Design review: a minibinder against a cytochrome c biogenesis protein

The chemical problem at this site was to cover an uneven, largely nonpolar surface without leaving its polar groups stranded. The target, a cytochrome c biogenesis protein from Oceanospirillaceae, presented mostly loops here, flanked by pieces of helix and strand, with only scattered charges. Burying such a surface can release ordered water, but any backbone amide or carbonyl buried with it needs a new partner.

Target sequence: MMKHWLFTLLLSVLVSTQASALEVGEALPQDLHQELFGDADVVYVVDFFAQWCVSCRIELPEINQLFNQLKDNSQVRFVGVDVDEDVAVAEAFQRSLGLEFPIVNDTQGRVIGAFAPLGMPALYYVVNGQIKGRRLGAIPHIDDVIRSDIQQLGVSL

Starting binder, 66 residues: DDDDMIYLELFFREGGKRRRVRVEKRRDDDEAVAYDYDEDDDDGREYTVYFYEDDDGNIHVTIIPL

Predicted starting complex, target first:
Amino acid sequence: MMKHWLFTLLLSVLVSTQASALEVGEALPQDLHQELFGDADVVYVVDFFAQWCVSCRIELPEINQLFNQLKDNSQVRFVGVDVDEDVAVAEAFQRSLGLEFPIVNDTQGRVIGAFAPLGMPALYYVVNGQIKGRRLGAIPHIDDVIRSDIQQLGVSL
Amino acid sequence: DDDDMIYLELFFREGGKRRRVRVEKRRDDDEAVAYDYDEDDDDGREYTVYFYEDDDGNIHVTIIPL
């Protein structure tokens, strides 16, 4: 019966289905909003990374340099989210790159689970607990990209 | 040149396994070939990855084994 074979093929295609990624315009859970992203009318630049994420290493030095250039700007905050499950691995990695922006060690996956990115590096812009923009993947000169993005969100540079 | 390239690691499940694939693509391409970059996986699996961005700016991917 031809239909039986077609159902088997359709089932194997479902392996490529993706769902539940937090989308632009959606709000974070209230507890996460209050704990990590609570300042009103500030653009949070949220960056997800891990030691095992090879592509993350392309962007992290540039994000760190941008943080140091913008750390006195009251309209923007940087929040790194290290998703390594072993805190010693996370902290050694952060130290090896000399990262100086604030980092949450998300060893239990609570923060990454709420955002549910499709992959890494994943960057989000959060304002008043809502996702205002996102980027997936590392590109050279991510610092220039972030500058342009936050300017479009109203940050004076 | 390199300024037009995007690099990322995608996560998904296949056959009950967690898989990680590395993608290198030009920013304006909607298709890429990706490979399993897990040090514990020696089978060298490859995937076709399709990208599309919806009207709200959210990126969606479809991953198909080769």
């Amino acid at each position: 019966m031809m239909k039986h074979w077609l159902f088997t093929l359709l089932l194997s295609v479902l392996v490529s289905t993706q769902a539940s990624a937090l989308e632009v315009g959606e709000a974070l859970p209230q507890d996460l909003h209050q704990e990590l992203f609570g300042d009103a009318d500030v653009v949070y630049v949220v960056d997800f990374f891990a030691q095992w994420c090879v592509s993350c290493r392309i962007e992290l030095p540039e994000i760190n340099q941008l943080f140091n250039q913008l750390k006195d700007n009251s309209q923007v905050r940087f929040v790194g989210v290290d998703v390594d499950e072993d805190v010693a691995v996370a902290e050694a990695f952060q130290r090896s790159l000399g990262l100086e922006f604030p980092i949450v060690n998300d060893t239990q996956g609570r923060v990454i689970g709420a955002f549910a990115p499709l992959g890494m590096p994943a960057l989000y812009y959060v304002v008043n607990g809502q996702i205002k923009g996102r980027r997936l993947g590392a590109i050279p000169h991510i610092d220039d990209v972030i500058r342009s993005d936050i300017q479009q969100l109203g940050v004076s540079l | 040149d390199d300024d037009d390239m995007i690099y990322l690691e995608l996560f998904f499940r296949e056959g009950g396994k967690r898989r990680r694939v590395r993608v290198e693509k030009r920013r304006d391409d909607d298709e890429a070939v990706a490979y399993d970059y897990d040090e514990d996986d020696d089978d060298g699996r490859e995937y076709t990855v399709y990208f599309y961005e919806d009207d709200d700016g959210n990126i969606h991917v479809t991953i198909i084994p080769l």

All structures and outcomes here were computed, and none was tested by experiment. The starting design had no reliable predicted placement on the target. It served as the first lead, and each trial was built on the current lead and compared with it.

Trial 1. M5F and R22K put an aromatic ring in the binder's first strand and exchanged one positive side chain for another in its second. With the binder unplaced, neither old residue had assignable contacts. After these changes, the binder was predicted to hold the target about as tightly as the current lead. It still had no definite position, so little could be learned about either residue, and neither change was kept.

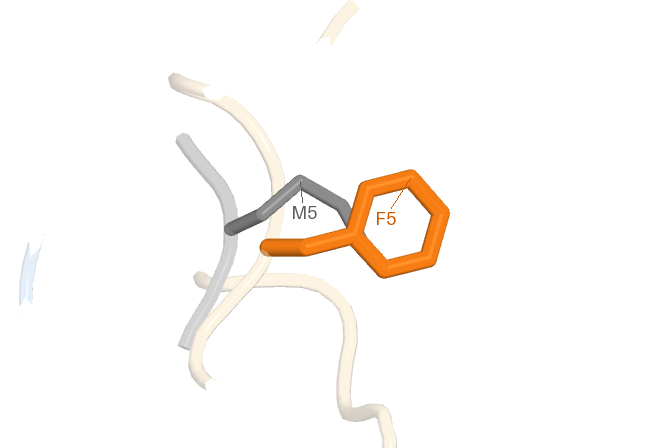
M5F, with no target residue near enough to draw; in the close-ups, old side chains are gray, new ones orange and target residues blue. Throughout, dashed lines are the polar contacts of just the one model drawn; the text counts only contacts that most of the models share.

Trial 2. Y37V replaced a large aromatic residue in a binder loop with a small, branched one. Y37 likewise had no known contacts. Here predicted binding improved greatly, and the variant became the current lead. The binder now took a definite position, yet V37 made no consistent contact with the target, so its contacts did not explain the gain. Removing the tyrosine may have eased the binder's fold or its approach to the site.

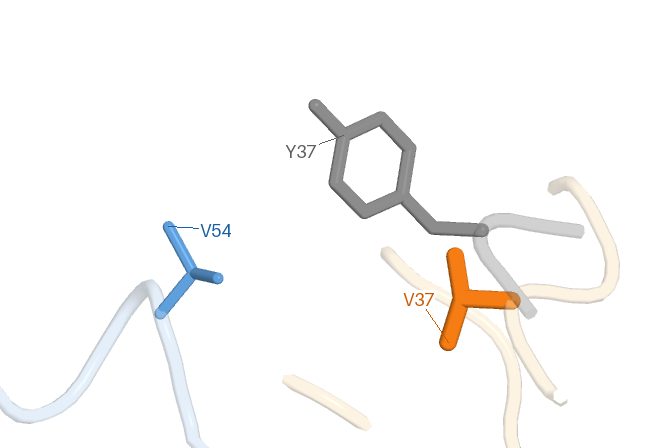
Y37V, shown with target V54.

Trial 3. L8M and V33I altered the binder's first and third strands. L8 had rested against target L136 and hydrogen-bonded through its backbone to target S55, while V33 had no lasting target contact. Incorporating the pair was expected to boost affinity, and both were carried into the new lead. M8 kept the leucine's contacts and also reached target G137, whereas I33 stayed off the interface. A flexible, unbranched methionine may lie more easily over the flat patch that a glycine leaves, although a contribution from I33 through the fold could not be excluded.

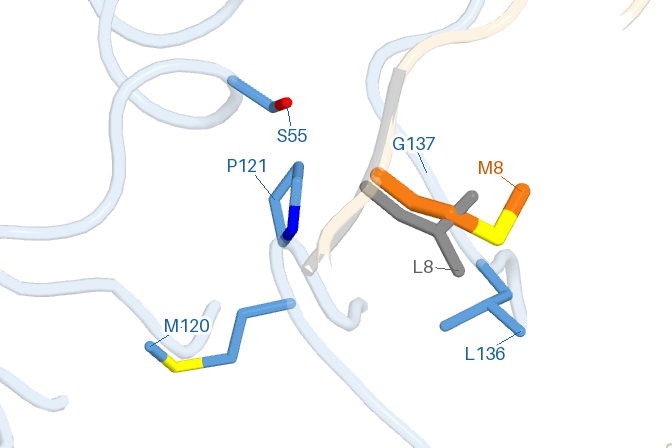
L8M, shown with target S55, M120, P121, L136 and G137.

Trial 4. D4S removed a charge from the binder's N-terminal loop, and E9W placed a bulky ring in its first strand. D4 had only grazed target P140. E9 had lain against target C53, hydrogen-bonded to the backbone of V54, and paired backbone to backbone with M120. The combined change hurt predicted binding and was dropped. S4 had no consistent contact. W9 kept C53 and M120 and added target W52, but lost the bond to V54. Binder M8 also lost its bond to S55, and binder R22 its contact with V54. The indole may have fitted this spot awkwardly despite the added packing, but its effect was not separated from that of D4S.

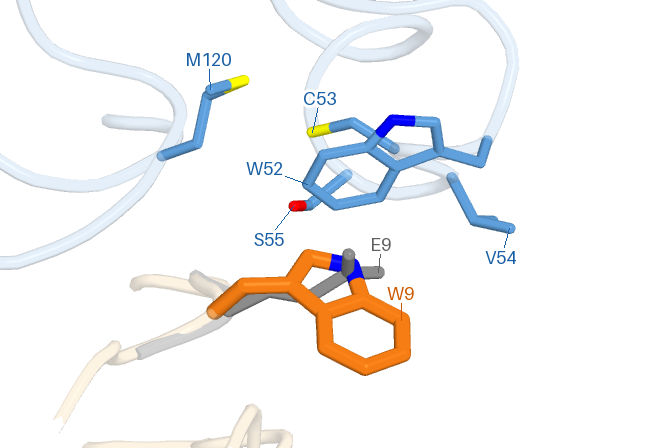
E9W, shown with target W52, C53, V54, S55 and M120.

Trial 5. Y7F and M8R changed neighbors in the binder's first strand. Y7 had packed against target I58 and paired its backbone with A138, and M8 had covered target L136 and G137 while bonding to S55. Introducing both sharply lowered predicted affinity, and the lead was retained. The binder could no longer be placed reliably. Y7F removed only a hydroxyl, whereas M8R brought a long, charged side chain to a nonpolar patch, which made the arginine the likelier, though unproven, cause.

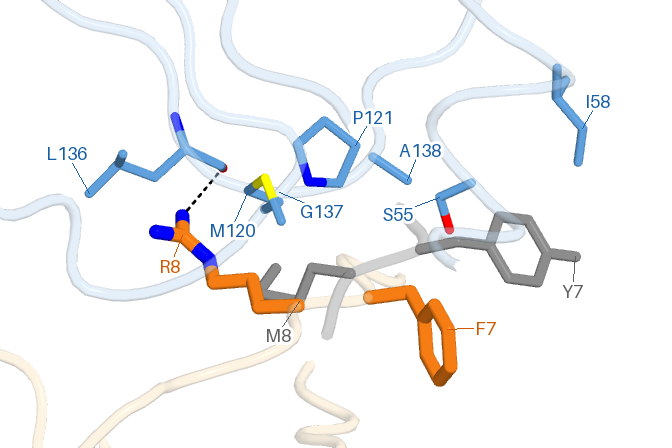
M8R and Y7F, shown with target S55, I58, M120, P121, L136, G137 and A138.

Trial 6. G15I and V61Y enlarged a binder loop residue and a residue of the fifth strand. G15 had made no regular contact with the target, and V61 had packed against target L118. Together they greatly weakened modelled binding and were discarded. No dependable complex remained. Tyrosine may have been too large for the space beside L118, or isoleucine may have strained a loop that relied on glycine's backbone freedom.

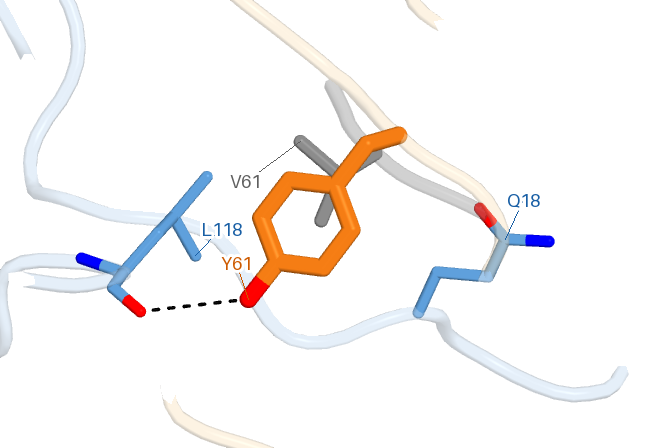
V61Y, shown with target Q18 and L118.

Trial 7. E9Q turned the glutamate that met target C53, V54 and M120 into a neutral amide. P65L replaced a proline near the binder's C-terminus that had no settled contact. After these changes, the binder was predicted to hold the target more loosely than the current lead, which stayed in place. Q9 retained only the backbone pairing with M120, L65 just brushed target L14, and binder R22 left target V54. Glutamine resembles glutamate in size but accepts hydrogen bonds less strongly, which may explain the missing bond to V54. Losing the proline's rigidity could also have contributed.

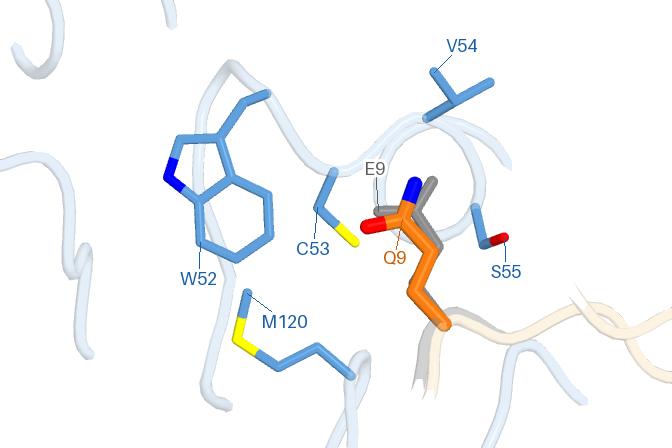
E9Q, shown with target W52, C53, V54, S55 and M120.

Trial 8. Y7K and D56K added lysines to the binder's first strand and to a later loop. Y7 had contacted target I58 and A138, and D56 had lightly touched target V24. In this case predicted binding held, and the lead was unchanged. K7 preserved both the I58 packing and the backbone pairing with A138. K56 remained at the fringe of V24, although binder I59 lost contact with target L118. Position 7 apparently did not need a ring, probably because backbone pairing is open to many side chains and lysine's hydrocarbon stem could lie against I58.

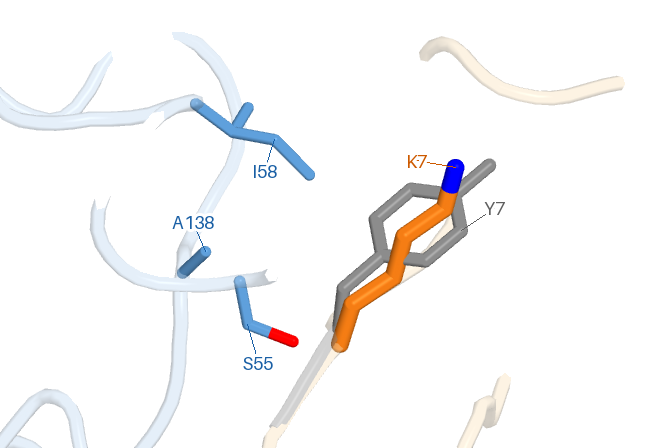
Y7K, shown with target S55, I58 and A138.

Trial 9. E9A cut back the side chain beside target C53 and V54, and N58F put a ring in the binder's fifth strand. N58 had packed against target E23 and V24 and hydrogen-bonded to the V24 backbone. Incorporating the two was expected to reduce affinity severely, and neither was adopted. The binder lost its defined placement. Each change removed a side chain capable of hydrogen bonding to target backbone, so the loss may have come from either end of the interface or from both.

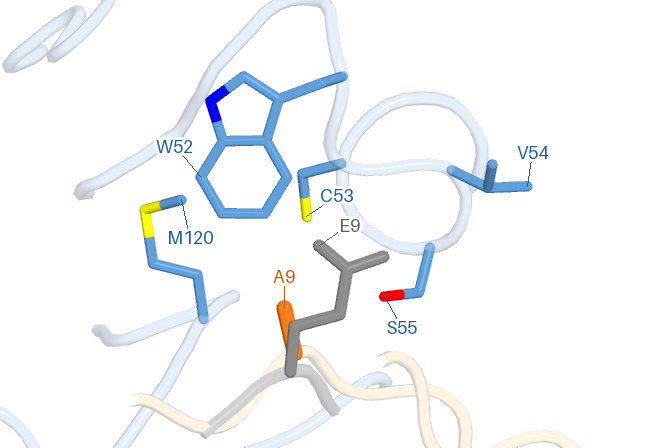
E9A, shown with target W52, C53, V54, S55 and M120.

Trial 10. I64V shortened a residue in the binder's fifth strand by one carbon. I64 had shown no persistent target contact in the current lead. The change was neutral for predicted binding and was not kept. V64 made only glancing contact with target V15, suggesting a peripheral position where either branched side chain would serve.

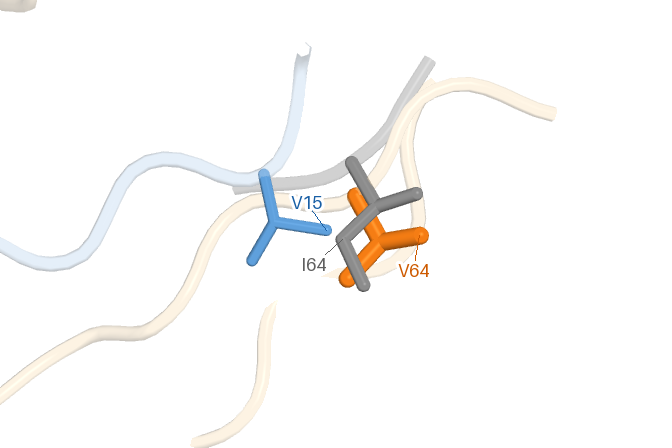
I64V, shown with target V15.

Trial 11. L10F and E14Q both lay in the binder's first strand. L10 had packed against target L118, while E14 had no stable contact. Introducing them lowered computed affinity by a wide margin, and the lead stood. The variant had no trustworthy position on the target. A rigid phenyl ring may have crowded L118 or the binder's own interior, although an indirect effect of removing the E14 charge remained possible.

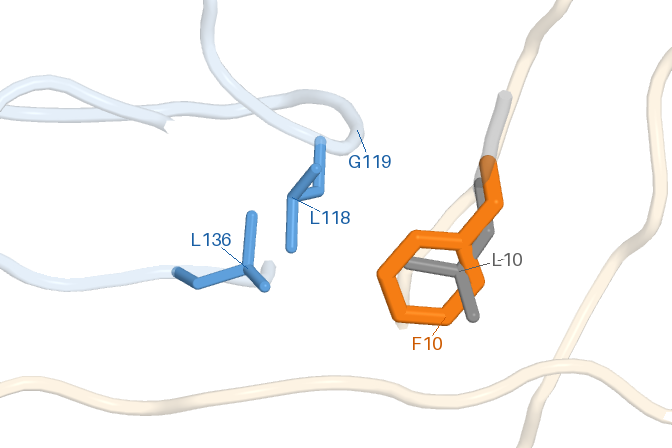
L10F, shown with target L118, G119 and L136.

Trial 12. Y7R replaced the tyrosine next to target I58 and A138. R27I replaced a binder loop arginine that had skimmed target I139 and P140. The pair left predicted binding essentially unchanged and was not carried forward from this trial. R7, like lysine earlier, kept the I58 packing and the A138 backbone pairing. I27 settled against P140, a chemically reasonable nonpolar match that brought no evident net benefit.

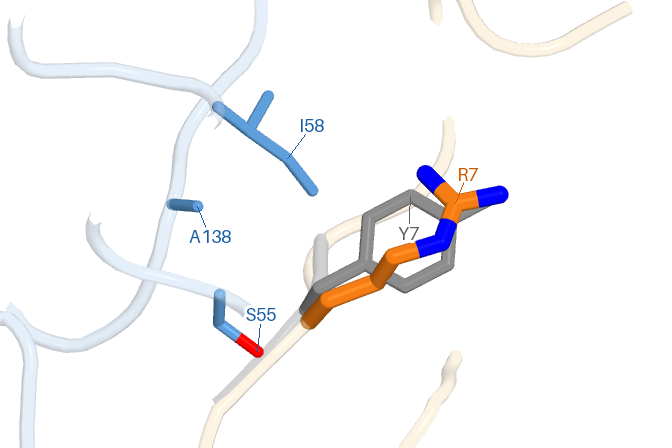
Y7R, shown with target S55, I58 and A138.

Trial 13. R20F and G57K changed the binder's second and fifth strands. R20 had lain against target W52, and G57 had been at the edge of target V24 and R134. After these changes, the binder was predicted to grip the target more loosely than the current lead, so both were set aside. F20 still packed on W52, K57 barely met the same neighbors as the glycine, and binder E9 even gained hydrogen bonds to the side chain and backbone of target S55. These contacts did not account for the decline. Possible causes included the loss of a cation–π attraction to W52 and the placement of a positive lysine near R134.

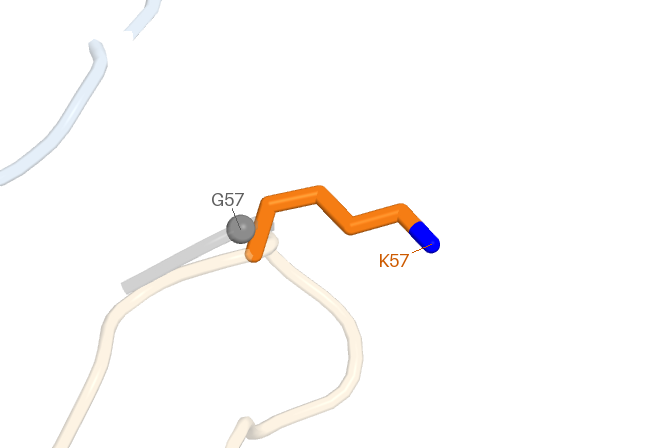
G57K, with no target residue near enough to draw.

Trial 14. D2Q neutralized a binder loop residue that had just touched target P140. M8W enlarged the methionine lying over target L136 and G137. With this pair predicted binding worsened drastically, and the lead was kept. No reliable complex formed in the prediction. Because D2 was so peripheral, the tryptophan was the more plausible cause. Read alongside M8R, the result suggested that position 8 had room only for a moderate, nonpolar side chain, though neither change was tried alone.

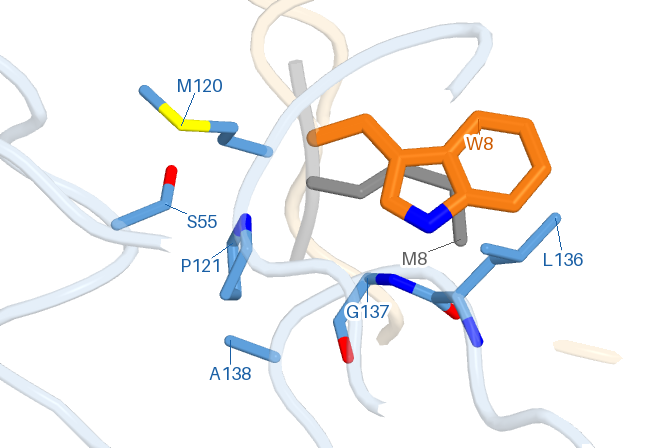
M8W, shown with target S55, M120, P121, L136, G137 and A138.

Trial 15. E9D shortened the acid that contacted target C53, V54 and M120, and D56E lengthened the one bordering target V24. Incorporating both was not expected to alter affinity appreciably, and the lead remained. D9 kept only the M120 backbone pairing, and E56 still hardly touched V24. Binder M8 lost its bond to S55, while binder F11 and I59 lost their packing on target L118. The contacts did not explain why binding held. They did caution against blaming the earlier declines at position 9 solely on the missing bond to V54.

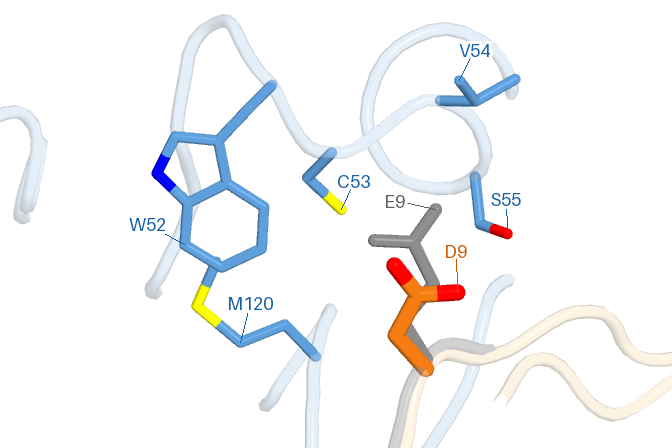
E9D, shown with target W52, C53, V54, S55 and M120.

Trial 16. D2E lengthened an acidic side chain in the binder's N-terminal loop, where D2 had made slight contact with target P140. The change was neutral for modelled binding and was not retained. E2 touched P140 just as lightly, as might be expected of a mostly solvent-exposed residue.

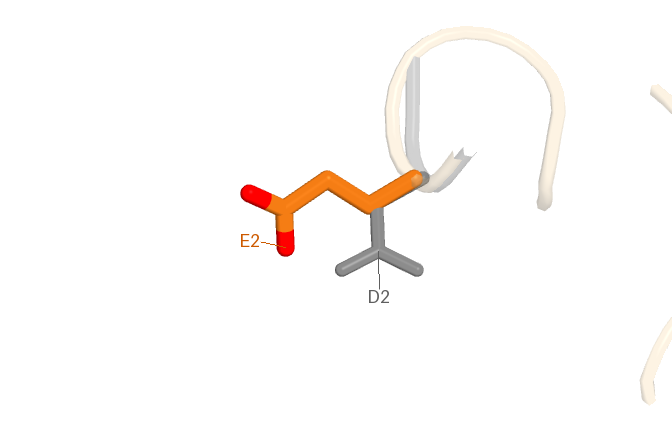
D2E, with no target residue near enough to draw.

Trial 17. Y7R and E9Y changed the binder residues on either side of M8. Y7 had engaged target I58 and A138, and E9 had engaged target C53, V54 and M120. Introducing the pair raised predicted affinity, and the variant became the current lead. R7 kept the A138 backbone pairing but no longer packed on I58. Y9 preserved all the glutamate's contacts and added packing against target W52. Binder G57 gained a backbone hydrogen bond to target R134, and binder I59 packed against that arginine, while the M8 bond to S55 and the R22 contact with V54 disappeared. Since Y7R had been neutral alongside R27I, E9Y was the likelier source of the gain, though it was never isolated. Tyrosine offers both a ring and a hydroxyl, and it alone among the residues tried here combined W52 packing with the bond to V54.

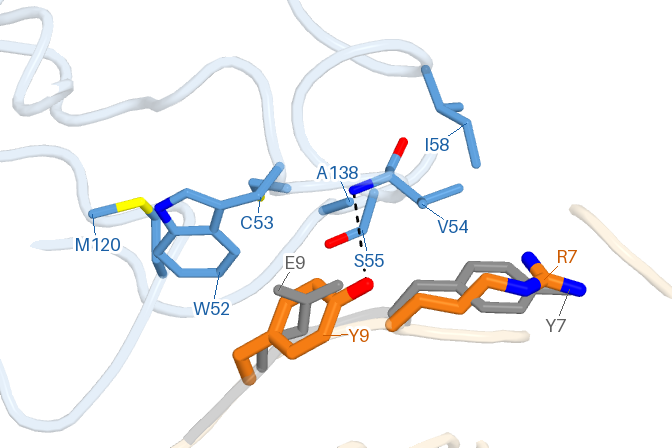
E9Y and Y7R, shown with target W52, C53, V54, S55, I58, M120 and A138.

The best design overall came from trial 17 and carried Y7R, L8M, E9Y, V33I and Y37V. It was predicted to bind far better than the start, with a confidently modelled interface.

Final binder: DDDDMIRMYLFFREGGKRRRVRVEKRRDDDEAIAYDVDEDDDDGREYTVYFYEDDDGNIHVTIIPL

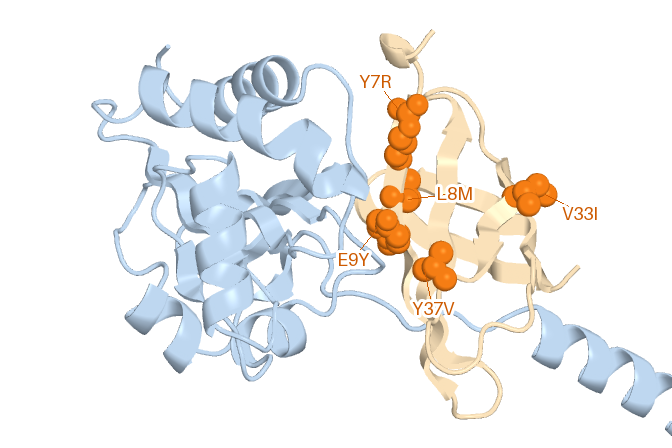
The whole final complex, with the target pale blue, the binder pale orange and the side chains that differ from the start as orange spheres.

The predictions favored a binder whose first strand paired with the backbone of the target's loops: R7 with A138, Y9 with M120, and F11 with L118. Position 7 accepted tyrosine, lysine or arginine. Position 8 suited a moderate nonpolar residue over target L136 and G137, with methionine in the best design, and binder I6 extended that cover to target I139. Position 9 did best with a ring that could also hydrogen-bond. Binder F11 and R20 joined it around target W52.

The fifth strand supplied the other main part of the modelled interface. There the predictions favored keeping glycine at 57 beside target R134, a small polar residue at 58 for the V24 backbone, and aliphatic residues at 59 and 61 near L118. Binder E53 formed a salt bridge with R134, and binder D3 and I64 met target H141 and V15 at the margins, though only I64 of these three was varied. Away from the interface, valine was strongly favored over tyrosine at 37.

The predictions argued against arginine or tryptophan at binder position 8, larger rings at 10, 58 and 61, and tryptophan, glutamine or alanine at 9. They also disfavored G15I and the combination of R20F with G57K. Each of these warnings came from paired changes, so they are stronger as cautions about the combinations than about any single residue.